Mutating a minibinder against a bacterial PIN domain-containing protein

The target was a bacterial PIN domain-containing protein: MRVLLDTNVLLWWLFDDERLTREATELIADVDNTVYVSAVSAFEIATKSSIGKLSVPGDLAELITKNAFDEMPVTVSHGLEVARLPLHHRDPFDRLLIAQARCESLTLLTGDTKLESYEVKVITVG

The starting binder was: SESGLFEILKEKVKKYVKEGSELFPEVSGLYKSLAKYIVENDDKKLEKELLDFLKKKDKSLYRGAKKAIKDLREQ

Here is the predicted structure of the unmutated complex.
């Protein structure tokens, strides 16, 4: 399975947060799955951390390496795909993650059941 | 000698968990060396012991070590 973590699921994994279900934990831990972390999540975390709204248990790049996660860069095609999403009042970070999942045929792992309304595979955790 | 390497890894992992990320390069080097030995010798007992230990101590290290073994097997 090719999985894209939303930002909250990534943080729940890194903080060992109880909101991450056992099923989600096993899915992320399964090395037969390719688990992607997006540059969008890195941007969101860096931005919010720099203004004191979020904390991370260390250097995010090192944590991605420690977990042997794969990085998902943002491409021009990912950015342009956002325009094809239904017009909902949604966080631009979420919209770009959804666009990436559509472009790259990834399953989005998220705590937000509202994302099930997009034309993308979603596994809701939490 | 490889059981000696595993004992060194266990000591370093315990220190890593208490003292933080600066020890990661040393810890990852140790489990990668063990992963190479495990794959070259098909040592399923050491593989289980390594992965069980890491799973209990730090799930990120567990995933990293498990991936290292998988990647070496696919070479």

All structures and changes in binding described here came from prediction, not measurement.

The first trial made Phe24Gln+Lys67Ile in the binder. Phe24, on helix 2, had rested against target Lys66, and Lys67, on helix 4, against target Val31 and Ala68. The pair was predicted to destabilize the complex and was dropped. No reliable binding pose emerged, and either mutation could have been responsible.

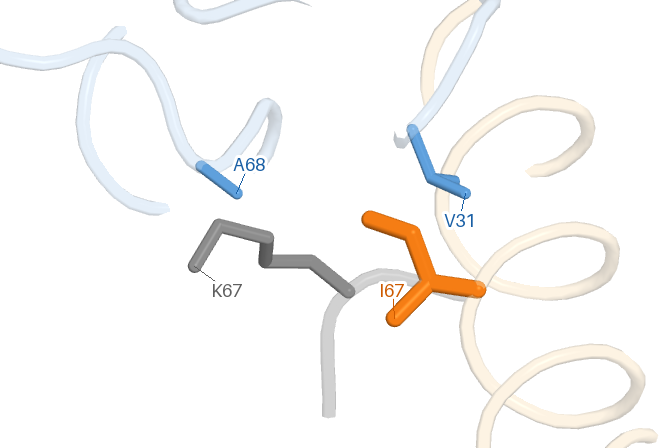
Lys67Ile beside target Val31 and Ala68, with the old side chain gray, the new one orange and target residues blue. In every panel, a dashed line is a polar contact in that particular model; the text follows the consensus of the predictions, so the two can differ.

Trial 2 made Arg63Lys on helix 4. The arginine had hydrogen-bonded to the backbone of target Ile28, Asn33, Asn67 and Ala68 while lying against Val35 and Phe69. By the model, this variant was less likely to bind, and its placement was uncertain. Lysine keeps the charge but probably could not reproduce the guanidinium group's spread of hydrogen bonds.

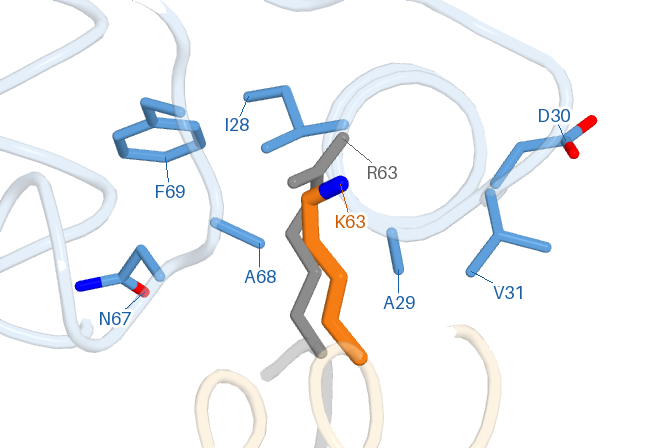
Arg63Lys among target Ile28, Ala29, Asp30, Val31, Asn67, Ala68 and Phe69.

Val27Ile, in trial 3, enlarged a helix 2 residue with no lasting target contact. The modelled interface improved, and this became the current lead. Ile27 also stayed off the target, while binder Lys59 lost its packing against target Asp16, so the contacts did not explain the gain.

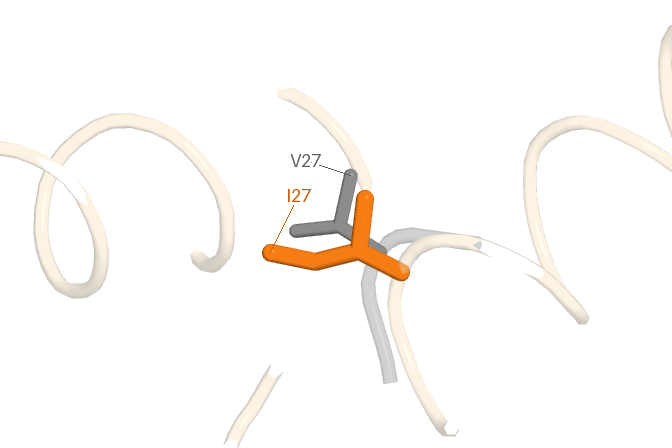
Val27Ile, with no target residue close enough to draw.

Trial 4 tested Tyr37His, at another helix 2 position that did not engage the target. Predicted binding was essentially unchanged, and the tyrosine stayed. His37 found no partner either, and binder Lys59 lost a hydrogen bond to the backbone of target Trp13 at no evident cost.

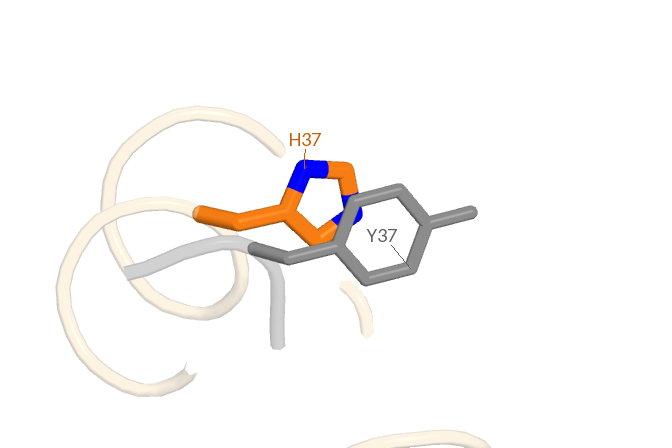
Tyr37His, with no target residue nearby.

In trial 5, Phe6Leu+Tyr62Leu replaced aromatics on helices 1 and 4, neither in regular contact with the target. The pair was predicted to stabilize the complex and was carried forward. The leucines added no steady contacts. They may have suited the binder's own packing, but their contributions could not be separated.

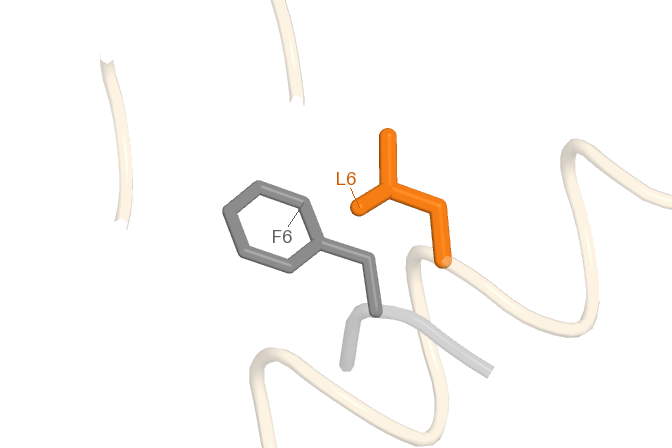
Phe6Leu, with no target residue in range.

Trial 6 introduced Leu61Phe on helix 4, where the leucine had leaned on target Lys66. The modelled interface deteriorated sharply, leaving no dependable pose. A rigid ring was perhaps too bulky for the space beside that lysine.

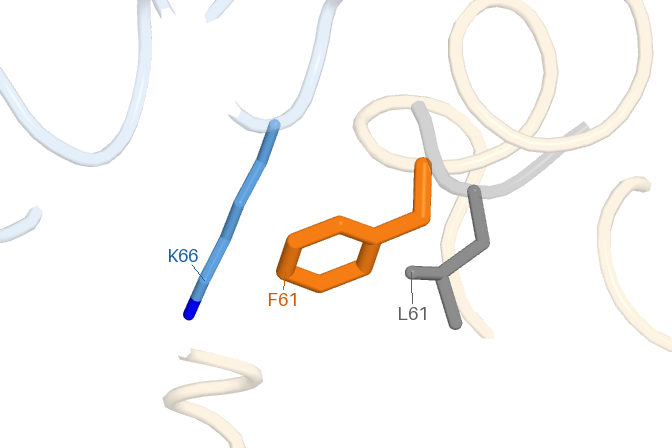
Leu61Phe next to target Lys66.

Lys59Trp, in trial 7, replaced a helix 4 lysine that lay against target Trp13, hydrogen-bonded to its backbone and formed a salt bridge with Asp16. The mutation was predicted to destabilize the complex. The tryptophan touched target Trp13, Arg22, Thr25 and Ala29; binder Lys66 gained a hydrogen bond to the backbone of target Ala29, and binder Lys67 left target Val31. The wider footprint apparently did not repay the lost polar interactions.

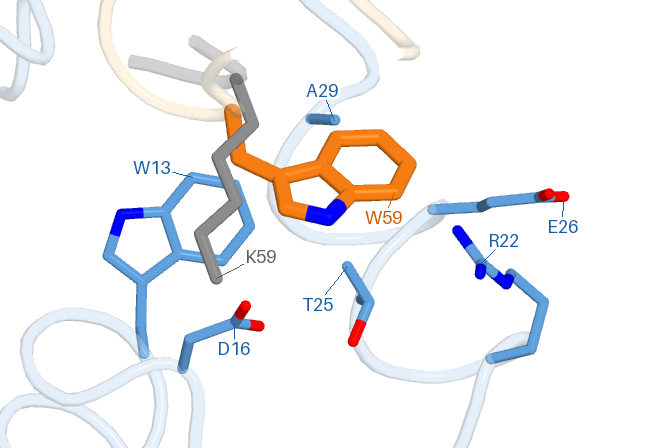
Lys59Trp with target Trp13, Asp16, Arg22, Thr25, Glu26 and Ala29.

Trial 8 combined Tyr16Lys+Leu62Phe. Tyr16, on helix 1, had held target Lys66 through packing and a hydrogen bond, whereas Leu62 had no steady partner. The variant was less likely to bind, by the model, than the current lead. Lys16 put a positive charge near the target lysine, a plausible source of repulsion, though not tested alone. Phe62 grazed target Ala29, and target Trp13 gained contact with binder Arg63 but lost its hydrogen bond from Lys59.

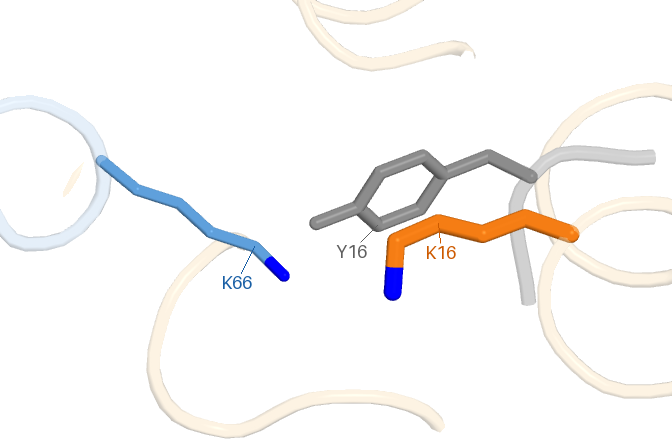
Tyr16Lys beside target Lys66.

Trial 9 made Phe24Ala+Leu61Arg. In the current lead, Phe24 covered target Thr65 and Lys66, and Leu61 met the same lysine. The modelled interface deteriorated greatly. Ala24 fell short of the target, and Arg61 brought like charge against target Lys66, which lost its interactions with binder Tyr16 and its salt bridge to binder Asp58. Disruption there probably outweighed new contacts from binder Leu62 to target Ala29 and from binder Arg63 to target Asp30 and Asn67.

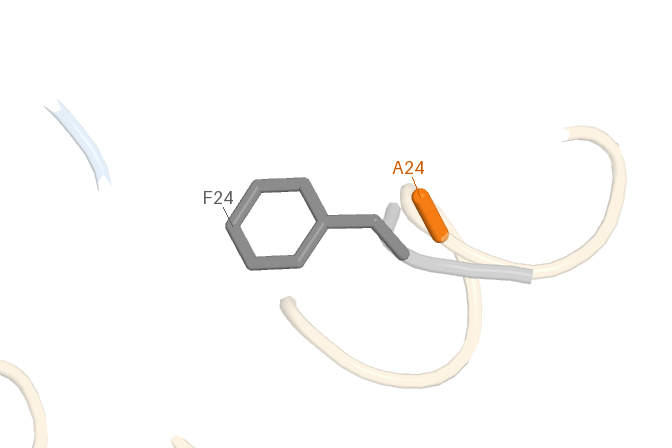
Phe24Ala, with the old binder laid onto the new pose and no target residue close enough to draw.

Ser28Arg, in trial 10, lengthened a helix 2 side chain that had no consistent hold on the target. The model rated this variant more likely to bind, and it became the current lead. Arg28 reached target Thr65, and binder Phe24 now also met target Glu62. The gain plausibly came from extending this edge of the interface.

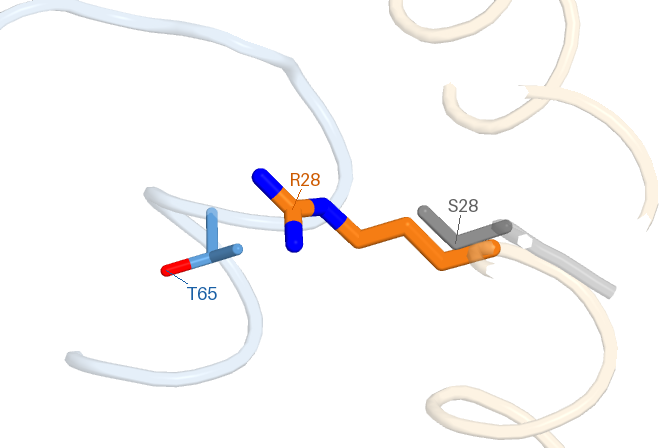
Ser28Arg beside target Thr65.

Trial 11 made Lys66Tyr+Ile69Leu on helix 4. The binder's Lys66 had lain against target Val31, while Ile69 had no regular target contact. The pair was predicted to destabilize the complex severely. With no credible pose, crowding near Val31 could not be distinguished from disturbed packing within the binder.

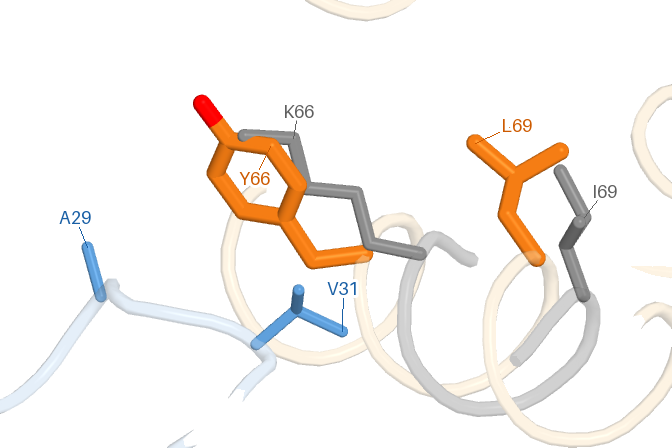
Lys66Tyr+Ile69Leu with target Ala29 and Val31.

In trial 12, Glu2Ala+Lys57Glu changed residues on helices 1 and 3, both without stable target contacts. The modelled interface improved, and both mutations joined the current lead. Neither new residue engaged the target. Altered charge distribution may have helped, but the contacts offered no explanation.

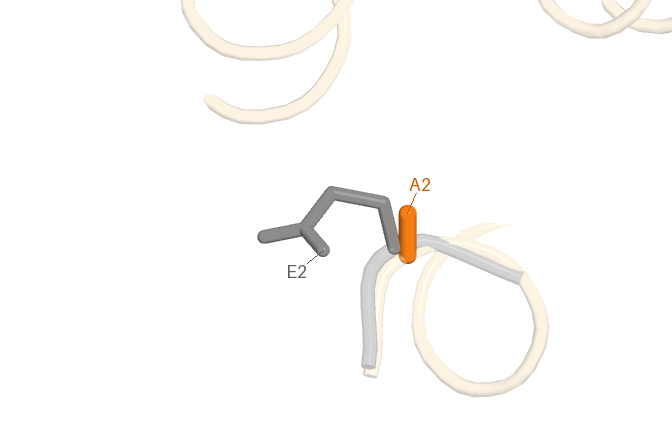
Glu2Ala, with no target residue nearby.

Trial 13, Tyr16Phe, removed the hydroxyl from the tyrosine that touched and hydrogen-bonded to target Lys66. The variant was far less likely to bind, by the model. The ring still met the lysine, and binder Ser60 gained packing against target Asn67, but the hydrogen bond was gone. So small a change pointed to that bond as an important anchor.

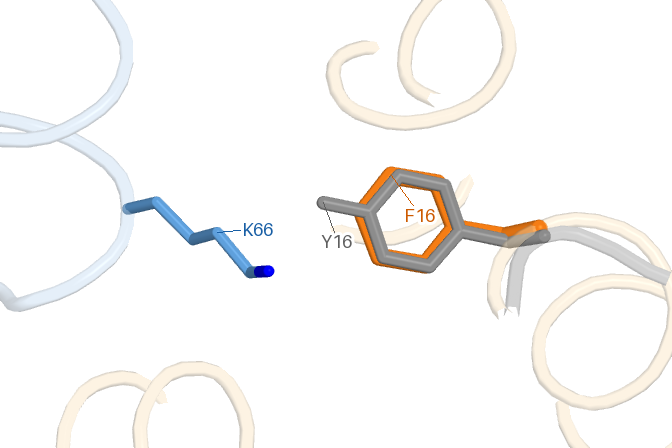
Tyr16Phe next to target Lys66.

Trial 14 paired Tyr16Trp+Gly64Tyr, replacing the same tyrosine and a helix 4 glycine that skimmed target Lys66, Asn67 and Ala68. The modelled interface deteriorated badly, and the binder could not be placed reliably. Losing the hydroxyl at 16, adding bulk where helix 4 ran close to the target, or both could account for it.

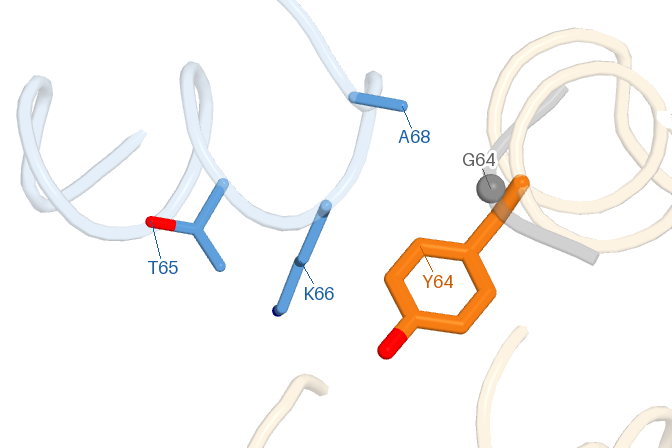
Gly64Tyr with target Thr65, Lys66 and Ala68.

Phe24Trp+Arg28Val followed in trial 15. Phe24 had spanned target Glu62, Thr65 and Lys66, with Arg28 also on Thr65. The pair was predicted to destabilize the complex greatly. Trp24 kept the same partners, but Val28 no longer reached the target. That lost reach probably mattered, although the larger ring may also have fitted poorly.

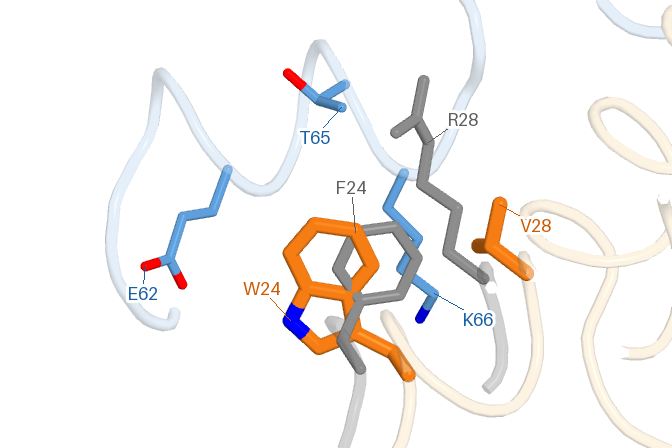
Phe24Trp+Arg28Val with target Glu62, Thr65 and Lys66.

Trial 16 tested Lys67Tyr, where the lysine had stretched across target Val31 and Ala68. The modelled interface deteriorated. Tyrosine retained only Ala68, suggesting that a flexible chain followed this surface better than a flat ring.

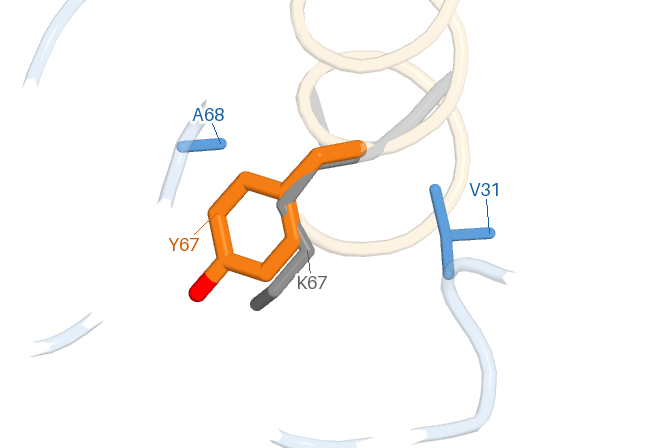
Lys67Tyr beside target Val31 and Ala68.

Arg28Lys, in trial 17, exchanged the arginine resting on target Thr65 for another basic residue. By the model, binding became less likely. Lysine only brushed Thr65, so arginine's advantage seemed to lie in its length and broad tip more than in charge alone.

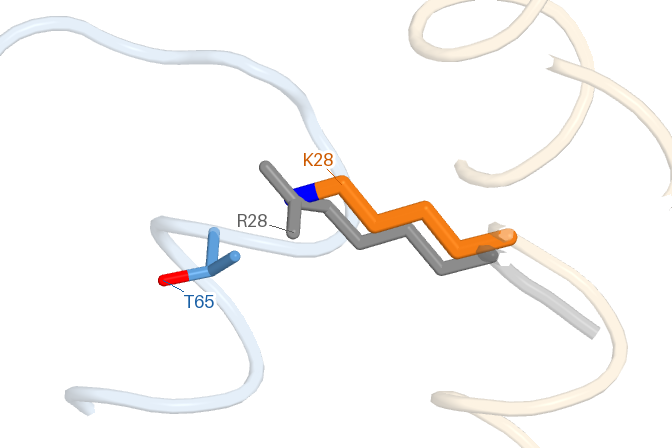
Arg28Lys next to target Thr65.

Trial 18 made Arg63Trp. In the current lead, the arginine kept its hydrogen bonds to the target backbone and nestled against target Val31, Val35 and Phe69. The mutation was predicted to destabilize the complex severely, and no trustworthy pose was found. A bulky indole with a single donor presumably could not replace that network.

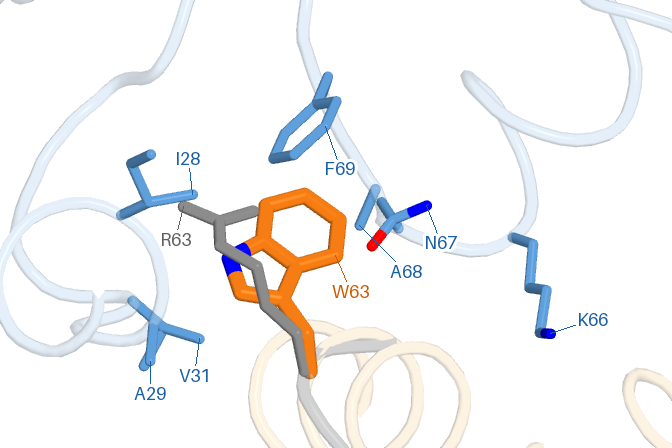
Arg63Trp, laid onto the earlier design's pose, with target Ile28, Ala29, Val31, Lys66, Asn67, Ala68 and Phe69.

The best design was that of trial 12, carrying Glu2Ala+Phe6Leu+Val27Ile+Ser28Arg+Lys57Glu+Tyr62Leu. By the model it was far more likely to bind than the start, and its interface was confidently predicted.

Its sequence was: SASGLLEILKEKVKKYVKEGSELFPEIRGLYKSLAKYIVENDDKKLEKELLDFLKKEDKSLLRGAKKAIKDLREQ

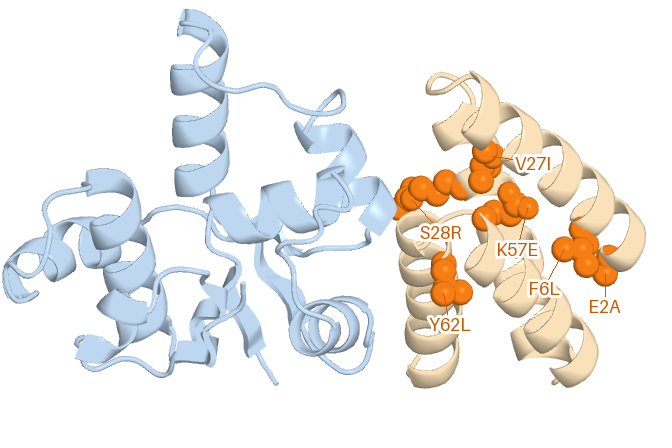
The final complex, with the target pale blue, the binder pale orange and side chains that differ from the start as orange spheres.

Against this target, the predictions favored two main anchors. One was binder Arg63, bonding to the backbone of target Ile28, Asn33, Asn67 and Ala68, where neither lysine nor tryptophan could substitute. The other surrounded target Lys66 with binder Tyr16, Phe24, Leu61 and the acidic Asp58. It called for the tyrosine hydroxyl at 16 and leucine over phenylalanine at 61, and variants with positive charge at either position fared worse. Phe24 looked worth keeping, though it was changed only in pairs.

Around those anchors, the predictions favored long side chains on the binder: Arg28 reaching target Thr65, Lys59 pairing with target Trp13 and Asp16, and Lys67 crossing target Val31 and Ala68. Binder Ser60 added a hydrogen bond to target Asn67, and binder Lys66 and Lys70 covered target Val31. New aromatics along helix 4 were best avoided, since every variant with one lost ground, although several carried a second mutation. Most retained mutations made no steady target contact, so the predictions favored preserving the anchors while adjusting the helices that supported them.